The target is the antirestriction protein ArdR from Burkholderiales.

Target sequence: MSLIDEARRWRQQWGYVGRGGVIVVFEGKAQGWVNELRNPERWQPGCVAFDEQGRSWTTIAGNERDGALMWLPNDPIKGE

Starting nanobody, numbered sequentially rather than by an antibody scheme: QVQLVESGGGLVQTGGSLRLSCAASGRTISNYYMGWFRQAPGKEREFVSSISSNGGRTFYANSVKGRFTISRDNAKNTVYLQMNSLKAEDTAVYYCAAFLGDGDVTINERYYDYWGQGTQVTVSS

Co-folded model of the target and the binder:
């Protein structure tokens, strides 16, 4: 299952379809829903957030202990 | 600041029940997302259960689903964890935790700003 499919499945299961925000996924598992991207330091590097439109961001830099430094926008998938 | 104090832990036999309480002070928790975590000796702290600020959404780790029930009473500034059908593997220190959420939901302990000191639960056979 792709990371975006995991995020979409979690939204359906927990009632977040149509609620905006993003689903954060880490190591293939949905970690939660947040209403807007903020506080990268609360997430370790390598988390991916997905909105309902399929846009995503990855936490980068920093370290596991202190959390990430930023949410980096990911490129759209070519051919979509 | 929010101060959290857990109570209700103790020694109980396998199959028994306990009800943990988490009394908050300093601020009302009516806008706070609340959770329970636990840590067994030599293990990492793990998510147990969480509840939204208005109580309308609850989440459970798979290991406790169907046995534990989280609830809150915002008028008493208190969160509860009803633990039924206890097993030896439930032995741990249980921590109450909170963060000021804008509807956010997470099992990520890093998201929680405030933590209690913990209450020991020991399940003996």
């Amino acid at each position: 299952m792709s990371l975006i499919d995991e995020a979409r499945r979690w939204r359906q299961q927990w009632g977040y379809v149509g609620r905006g925000g993003v689903i954060v996924v880490f190591e293939g598992k949905a970690q939660g829903w947040v209403n807007e991207l903020r506080n990268p330091e609360r997430w370790q590097p390598g988390c991916v957030a997905f909105d309902e439109q399929g846009r995503s961001w990855t936490t980068i830099a920093g370290n596991e202990r202190d959390g990430a430094l930023m949410w980096l926008p990911n490129d759209p998938i070519k051919g979509e | 600041q929010v101060q959290l104090v857990e109570s209700g832990g103790g020694l109980v036999q396998t199959g028994g029940s306990l009800r943990l309480s988490c009394a908050a002070s300093g601020r009302t928790i009516s806008n706070y997302y609340m959770g329970w975590f636990r840590q067994a000796p030599g293990k990492e702290r793990e998510f147990v259960s969480s509840i939204s600020s208005n109580g309308g959404r609850t989440f459970y780790a798979n290991s406790v689903k169907g046995r534990f029930t989280i609830s809150r009473d915002n008028a008493k500034n208190t969160v509860y964890l009803q633990m039924n059908s206890l097993k030896a593997e439930d032995t741990a220190v249980y921590y109450c935790a909170a963060f000021l959420g804008d509807g956010d939901v997470t099992i990520n302990e890093r998201y929680y700003d405030y933590w209690g000191q913990g209450t020991q639960v020991t399940v003996s056979s």

All structures and binding outcomes described here are computed predictions, not measurements.

The first trial makes the replacement R110→Q in CDR3. The starting binder cannot be placed reliably on the target, so R110 has no known partners. The model suggests that this lowers affinity. The placement stays uncertain, leaving no contacts to explain why.

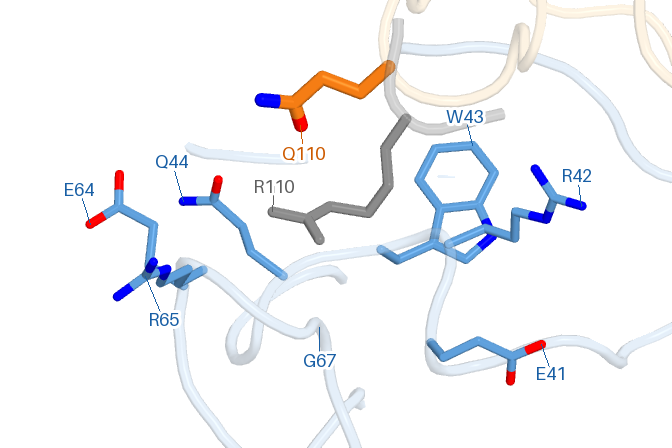
R110→Q near target R42, W43 and Q44, with the old side chain gray, the new one orange and target residues blue. Only one of the repeated predictions is pictured each time, with dashes for its possible hydrogen bonds; the discussion ignores those that don't recur across predictions.

The second trial applies D104→S + N108→S + D113→G to the starting CDR3, where none of these residues has a defined contact. After these replacements, predicted affinity is lower. Two negative charges are gone, but without a credible complex the cause remains open.

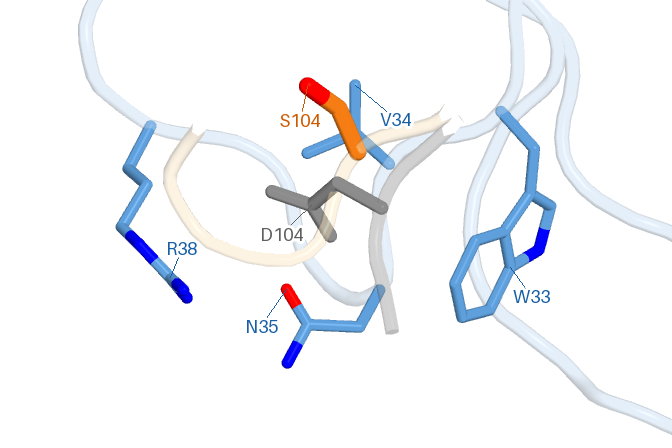
D104→S beside target V34, N35 and R38.

The third trial combines T58→V + D104→E + T106→D, spanning CDR2 and CDR3, again with the original contacts unknown. With these in place, the binder is predicted to underperform the baseline. Its position remains unresolved, and no single replacement can be blamed.

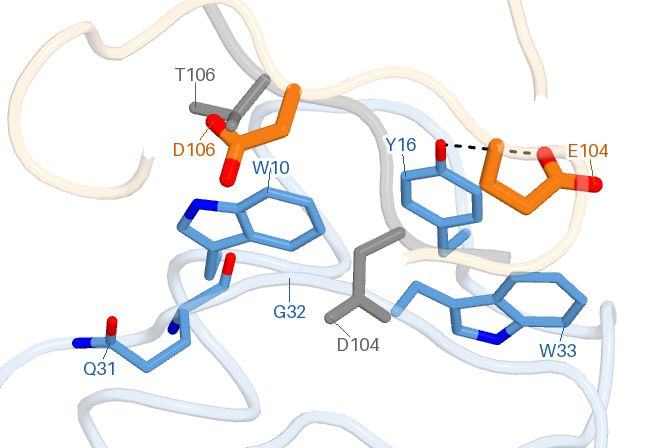
D104→E + T106→D near target Q31, G32 and W33, with the old binder superimposed on the new pose.

The fourth trial, I107→F, enlarges a hydrophobic CDR3 residue with no established partner. The model suggests that affinity stays about where it was. F107 rests against target W10 and forms a backbone-to-backbone hydrogen bond with target Q31. These contacts bring no clear gain, and the starting sequence remains the baseline.

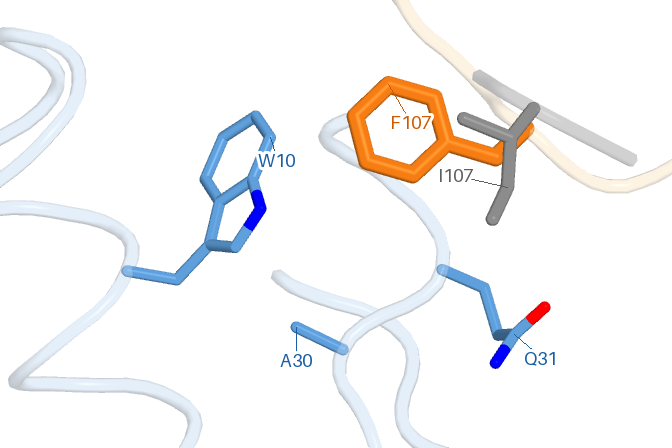
I107→F beside target W10, A30 and Q31.

The fifth trial introduces N108→A + R110→L, replacing two polar CDR3 residues whose contacts are undefined. Afterwards, predicted affinity is higher, and this design becomes the baseline. A108 lies against target W43, and L110 against target R42 and W43. Nonpolar side chains probably suit the tryptophan ring, and removing an arginine may relieve repulsion from R42, though the two contributions cannot be separated here.

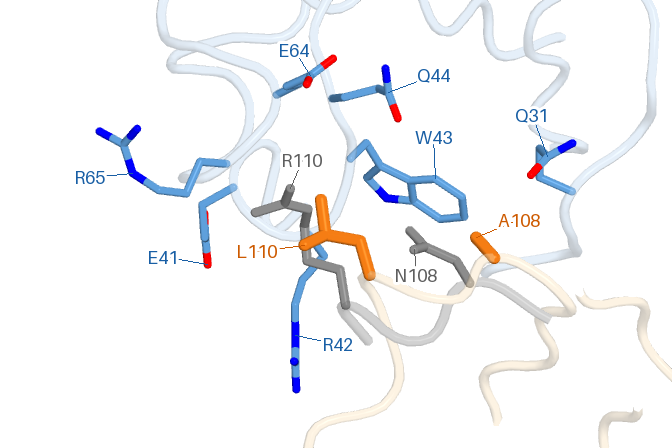
N108→A + R110→L around target R42, W43 and Q44.

The sixth trial is F59→H + D104→N. In CDR2, F59 touches target W14. In CDR3, D104 leans on target V34, hydrogen-bonds to the backbone of target N35 and forms a salt bridge with target R38. With both replacements, the binder is expected to fall short of the baseline. The complex becomes uncertain, possibly because neutral asparagine cannot keep the salt bridge.

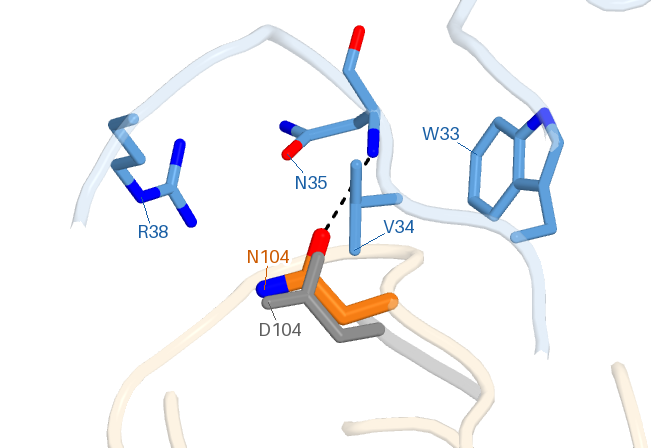
D104→N beside target V34, N35 and R38.

The seventh trial pairs D104→N + T106→S, altering the same aspartate and a CDR3 threonine that hydrogen-bonds to the backbone of target Q31. The model suggests that affinity falls sharply, and it yields no dependable placement. The replacement shared with the previous trial casts suspicion on the lost charge, although neither trial isolates it.

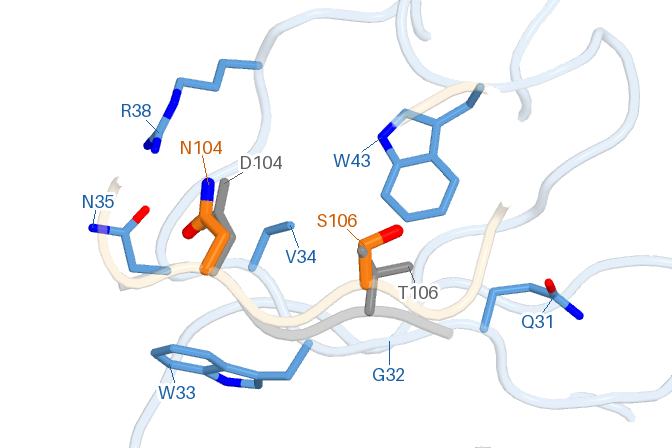
D104→N + T106→S along target Q31 to N35 and R38.

The eighth trial, L110→E, changes the leucine lying against target R42 and W43. After this replacement, predicted affinity is much lower, and the binder has no settled position. Glutamate might in principle pair with R42, but the site seems to prefer nonpolar contact, consistent with the unresolved complexes carrying arginine or glutamine here.

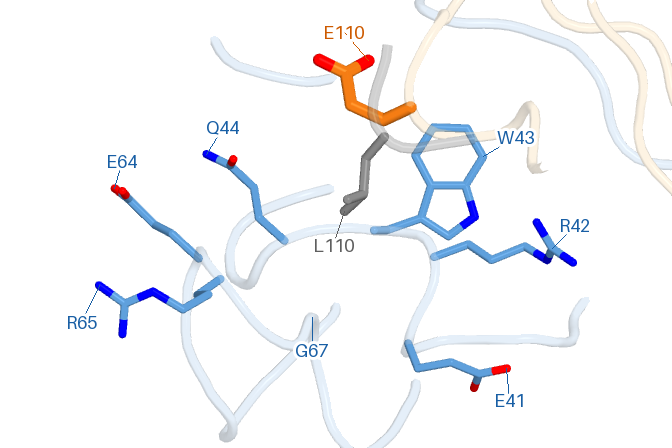
L110→E near target E41, R42 and W43.

The ninth trial combines F59→H + T106→S + E109→A. F59 contacts target W14, T106 bonds to the backbone of target Q31, and E109 in CDR3 has no lasting partner. With these in place, the binder is predicted to outbind the baseline, and all three are carried forward. H59 meets both W10 and W14 of the target, S106 only grazes target Q31, G32 and W43, and A109 still makes no consistent contact. Broader aromatic packing may help, but the credit cannot be assigned.

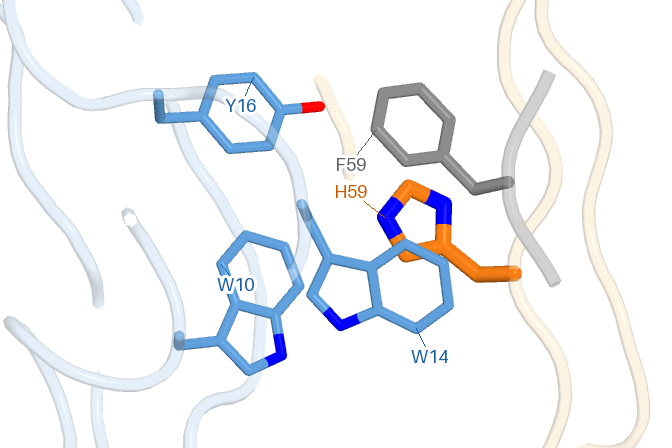
F59→H among target W10, W14 and Y16.

The tenth trial makes T58→W + I107→H + Y111→L. T58 merely brushes target W14, while I107 lies against target Q31 and pairs with its backbone. Y111 in CDR3 contacts target V34, R42 and W43, with a backbone hydrogen bond to R42. The model suggests a large drop in affinity, with no reliable complex. Losing the broad tyrosine ring is a plausible cause, as are added bulk at 58 and polarity at 107.

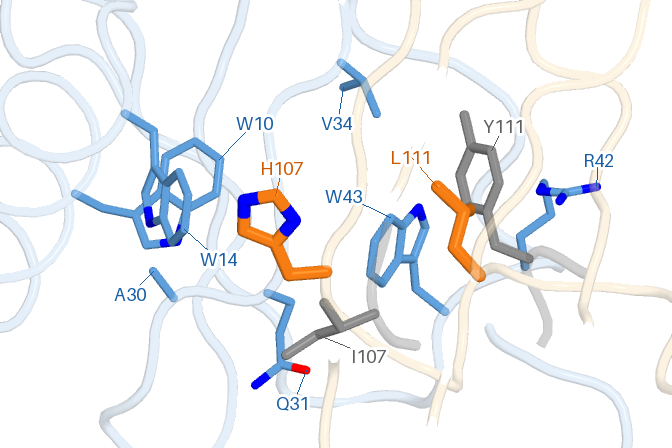
I107→H + Y111→L near target W10, Q31, V34, R42 and W43.

The eleventh trial, T58→E + A108→N, changes the threonine at the edge of target W14 and the alanine against target W43. After these replacements, predicted affinity is far lower, and the placement is doubtful. The restored asparagine may fit poorly against W43, in keeping with the fifth trial, though the new glutamate could also be responsible.

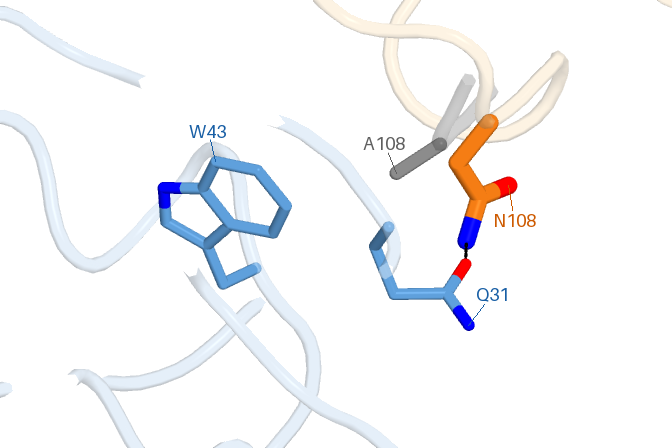
A108→N beside target Q31 and W43.

The twelfth trial tests D104→N alone, where the aspartate touches target V34 and pairs with target R38. With it in place, the binder is predicted to fall far below the baseline and loses its defined position. Since the two side chains are similar in size, this particular design probably depends on the salt bridge.

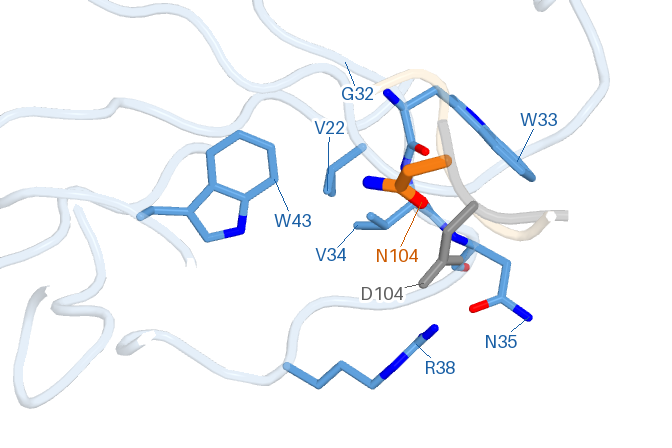
D104→N near target V34, N35 and R38, with the variant superimposed on the earlier design's pose.

The thirteenth trial is S106→Y, at a serine in only light contact with target Q31, G32 and W43. The model suggests that affinity declines steeply, and no trustworthy arrangement emerges. Both serine and threonine have been accommodated here, so the tyrosine ring may be too large for a loop running close to the target strand.

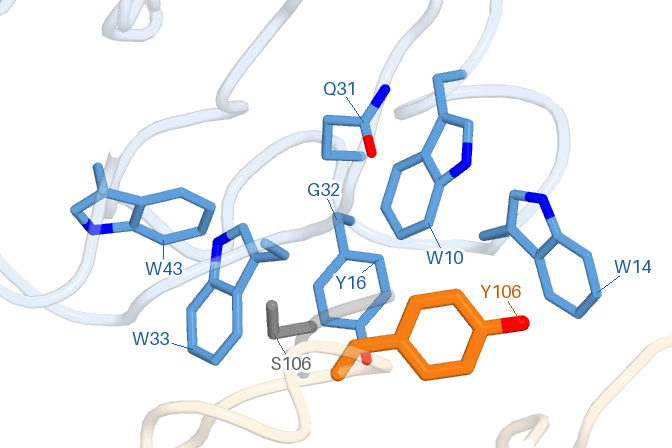
S106→Y near target Q31, G32, W33 and W43.

The fourteenth trial, H59→W, enlarges the ring that sits against target W10 and W14. After this replacement, predicted affinity is higher, making this the new baseline. W59 keeps both neighbors and also reaches target G32. Its larger surface probably covers this aromatic patch more fully.

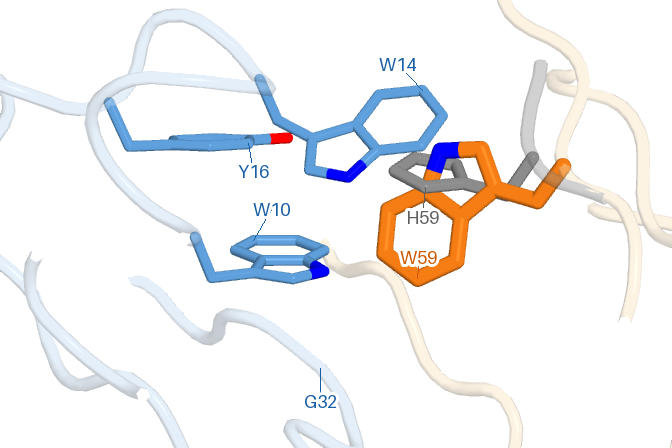
H59→W among target W10, W14, Y16 and G32.

The fifteenth trial applies G103→L + D113→N in CDR3. G103 skims target Y16 and W33, and D113 forms a salt bridge with target R42. With both in place, the binder is expected to underperform the baseline by a wide margin. Its location becomes unclear, which could reflect the lost charge pair, a loop constrained by leucine, or both.

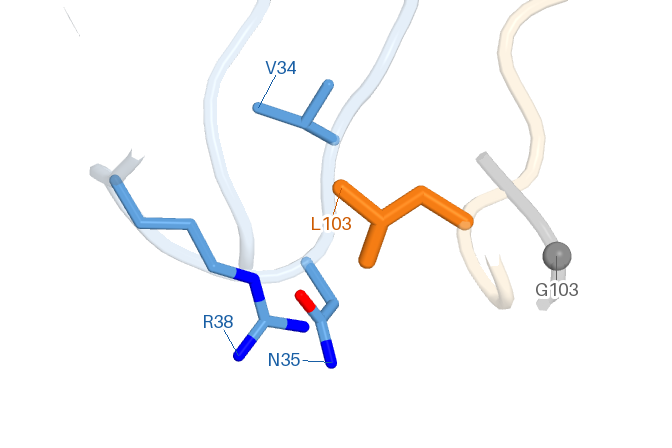
G103→L near target V34, N35 and R38.

The sixteenth trial combines R57→N + D104→E + D113→A. R57 in CDR2 lies against target Y16 and hydrogen-bonds to it, D104 engages target V34 and R38, and D113 pairs with target R42. The model suggests much weaker binding, without a convincing complex. Shortening R57 and D113 probably removes their interactions, while glutamate at 104 retains the charge but may put it out of register. These effects cannot be disentangled.

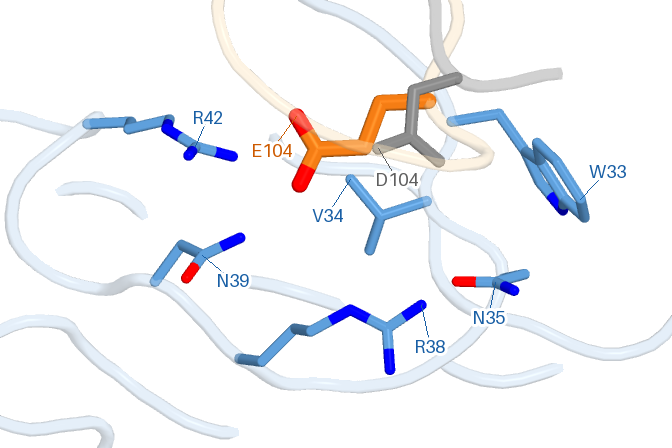
D104→E near target V34, N35 and R38.

The seventeenth trial makes W59→H + D104→N + I107→M. W59 contacts target W10, W14 and G32, D104 meets target V34 and R38, and I107 contacts target Q31 and pairs with its backbone. After these replacements, predicted affinity is higher, and all three are kept. H59 touches target W10, W14 and Y16, hydrogen-bonding to the tyrosine. N104 gives up the salt bridge but stays against V34 and bonds to the backbone of target N35. M107 preserves the Q31 interactions and extends to W10.

This design differs from the twelfth trial's variant only by I107→M, so methionine makes the difference when asparagine occupies 104. Its flexible, unbranched side chain plausibly anchors the loop against W10 well enough that the R38 salt bridge becomes dispensable.

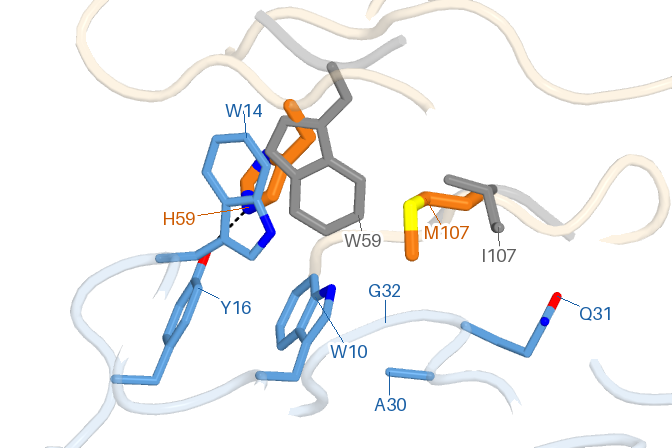
W59→H + I107→M around target W10, W14, Y16 and Q31.

This is the best design overall, with a confidently modelled interface and far stronger predicted binding than the start: QVQLVESGGGLVQTGGSLRLSCAASGRTISNYYMGWFRQAPGKEREFVSSISSNGGRTHYANSVKGRFTISRDNAKNTVYLQMNSLKAEDTAVYYCAAFLGDGNVSMAALYYDYWGQGTQVTVSS

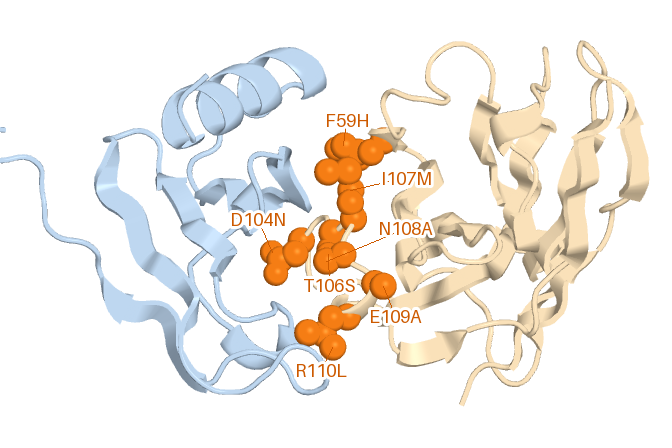
The whole final complex, with the target pale blue, the binder pale orange and side chains that differ from the start as orange spheres.

The predictions favor a binder that covers the target's exposed aromatic residues while laying CDR3 along its strand. The patch formed by target W10, W14 and Y16 suits a ring at binder position 59, either tryptophan or histidine, and a methionine at 107. Binder R57 adds a hydrogen bond to Y16 despite lying near the like-charged target R19, and framework residues Y60 and K65 rest on W14. Along the strand, binder V105 and M107 pair backbone to backbone with target W33 and Q31.

Around target R42 and W43, the favored binder residues are a small nonpolar A108, a hydrophobic L110, an aromatic Y111 and an acidic D113, although the last two were only replaced alongside other residues. Beside target V34, N35 and R38, position 104 suits a short polar side chain: aspartate, or asparagine when M107 is present. The predictions argue against charge at 110, a bulky ring at 106 and neutralizing 104 without that support. More tentatively, they also disfavor enlarging G103, restoring asparagine at 108 and removing the charge at 113.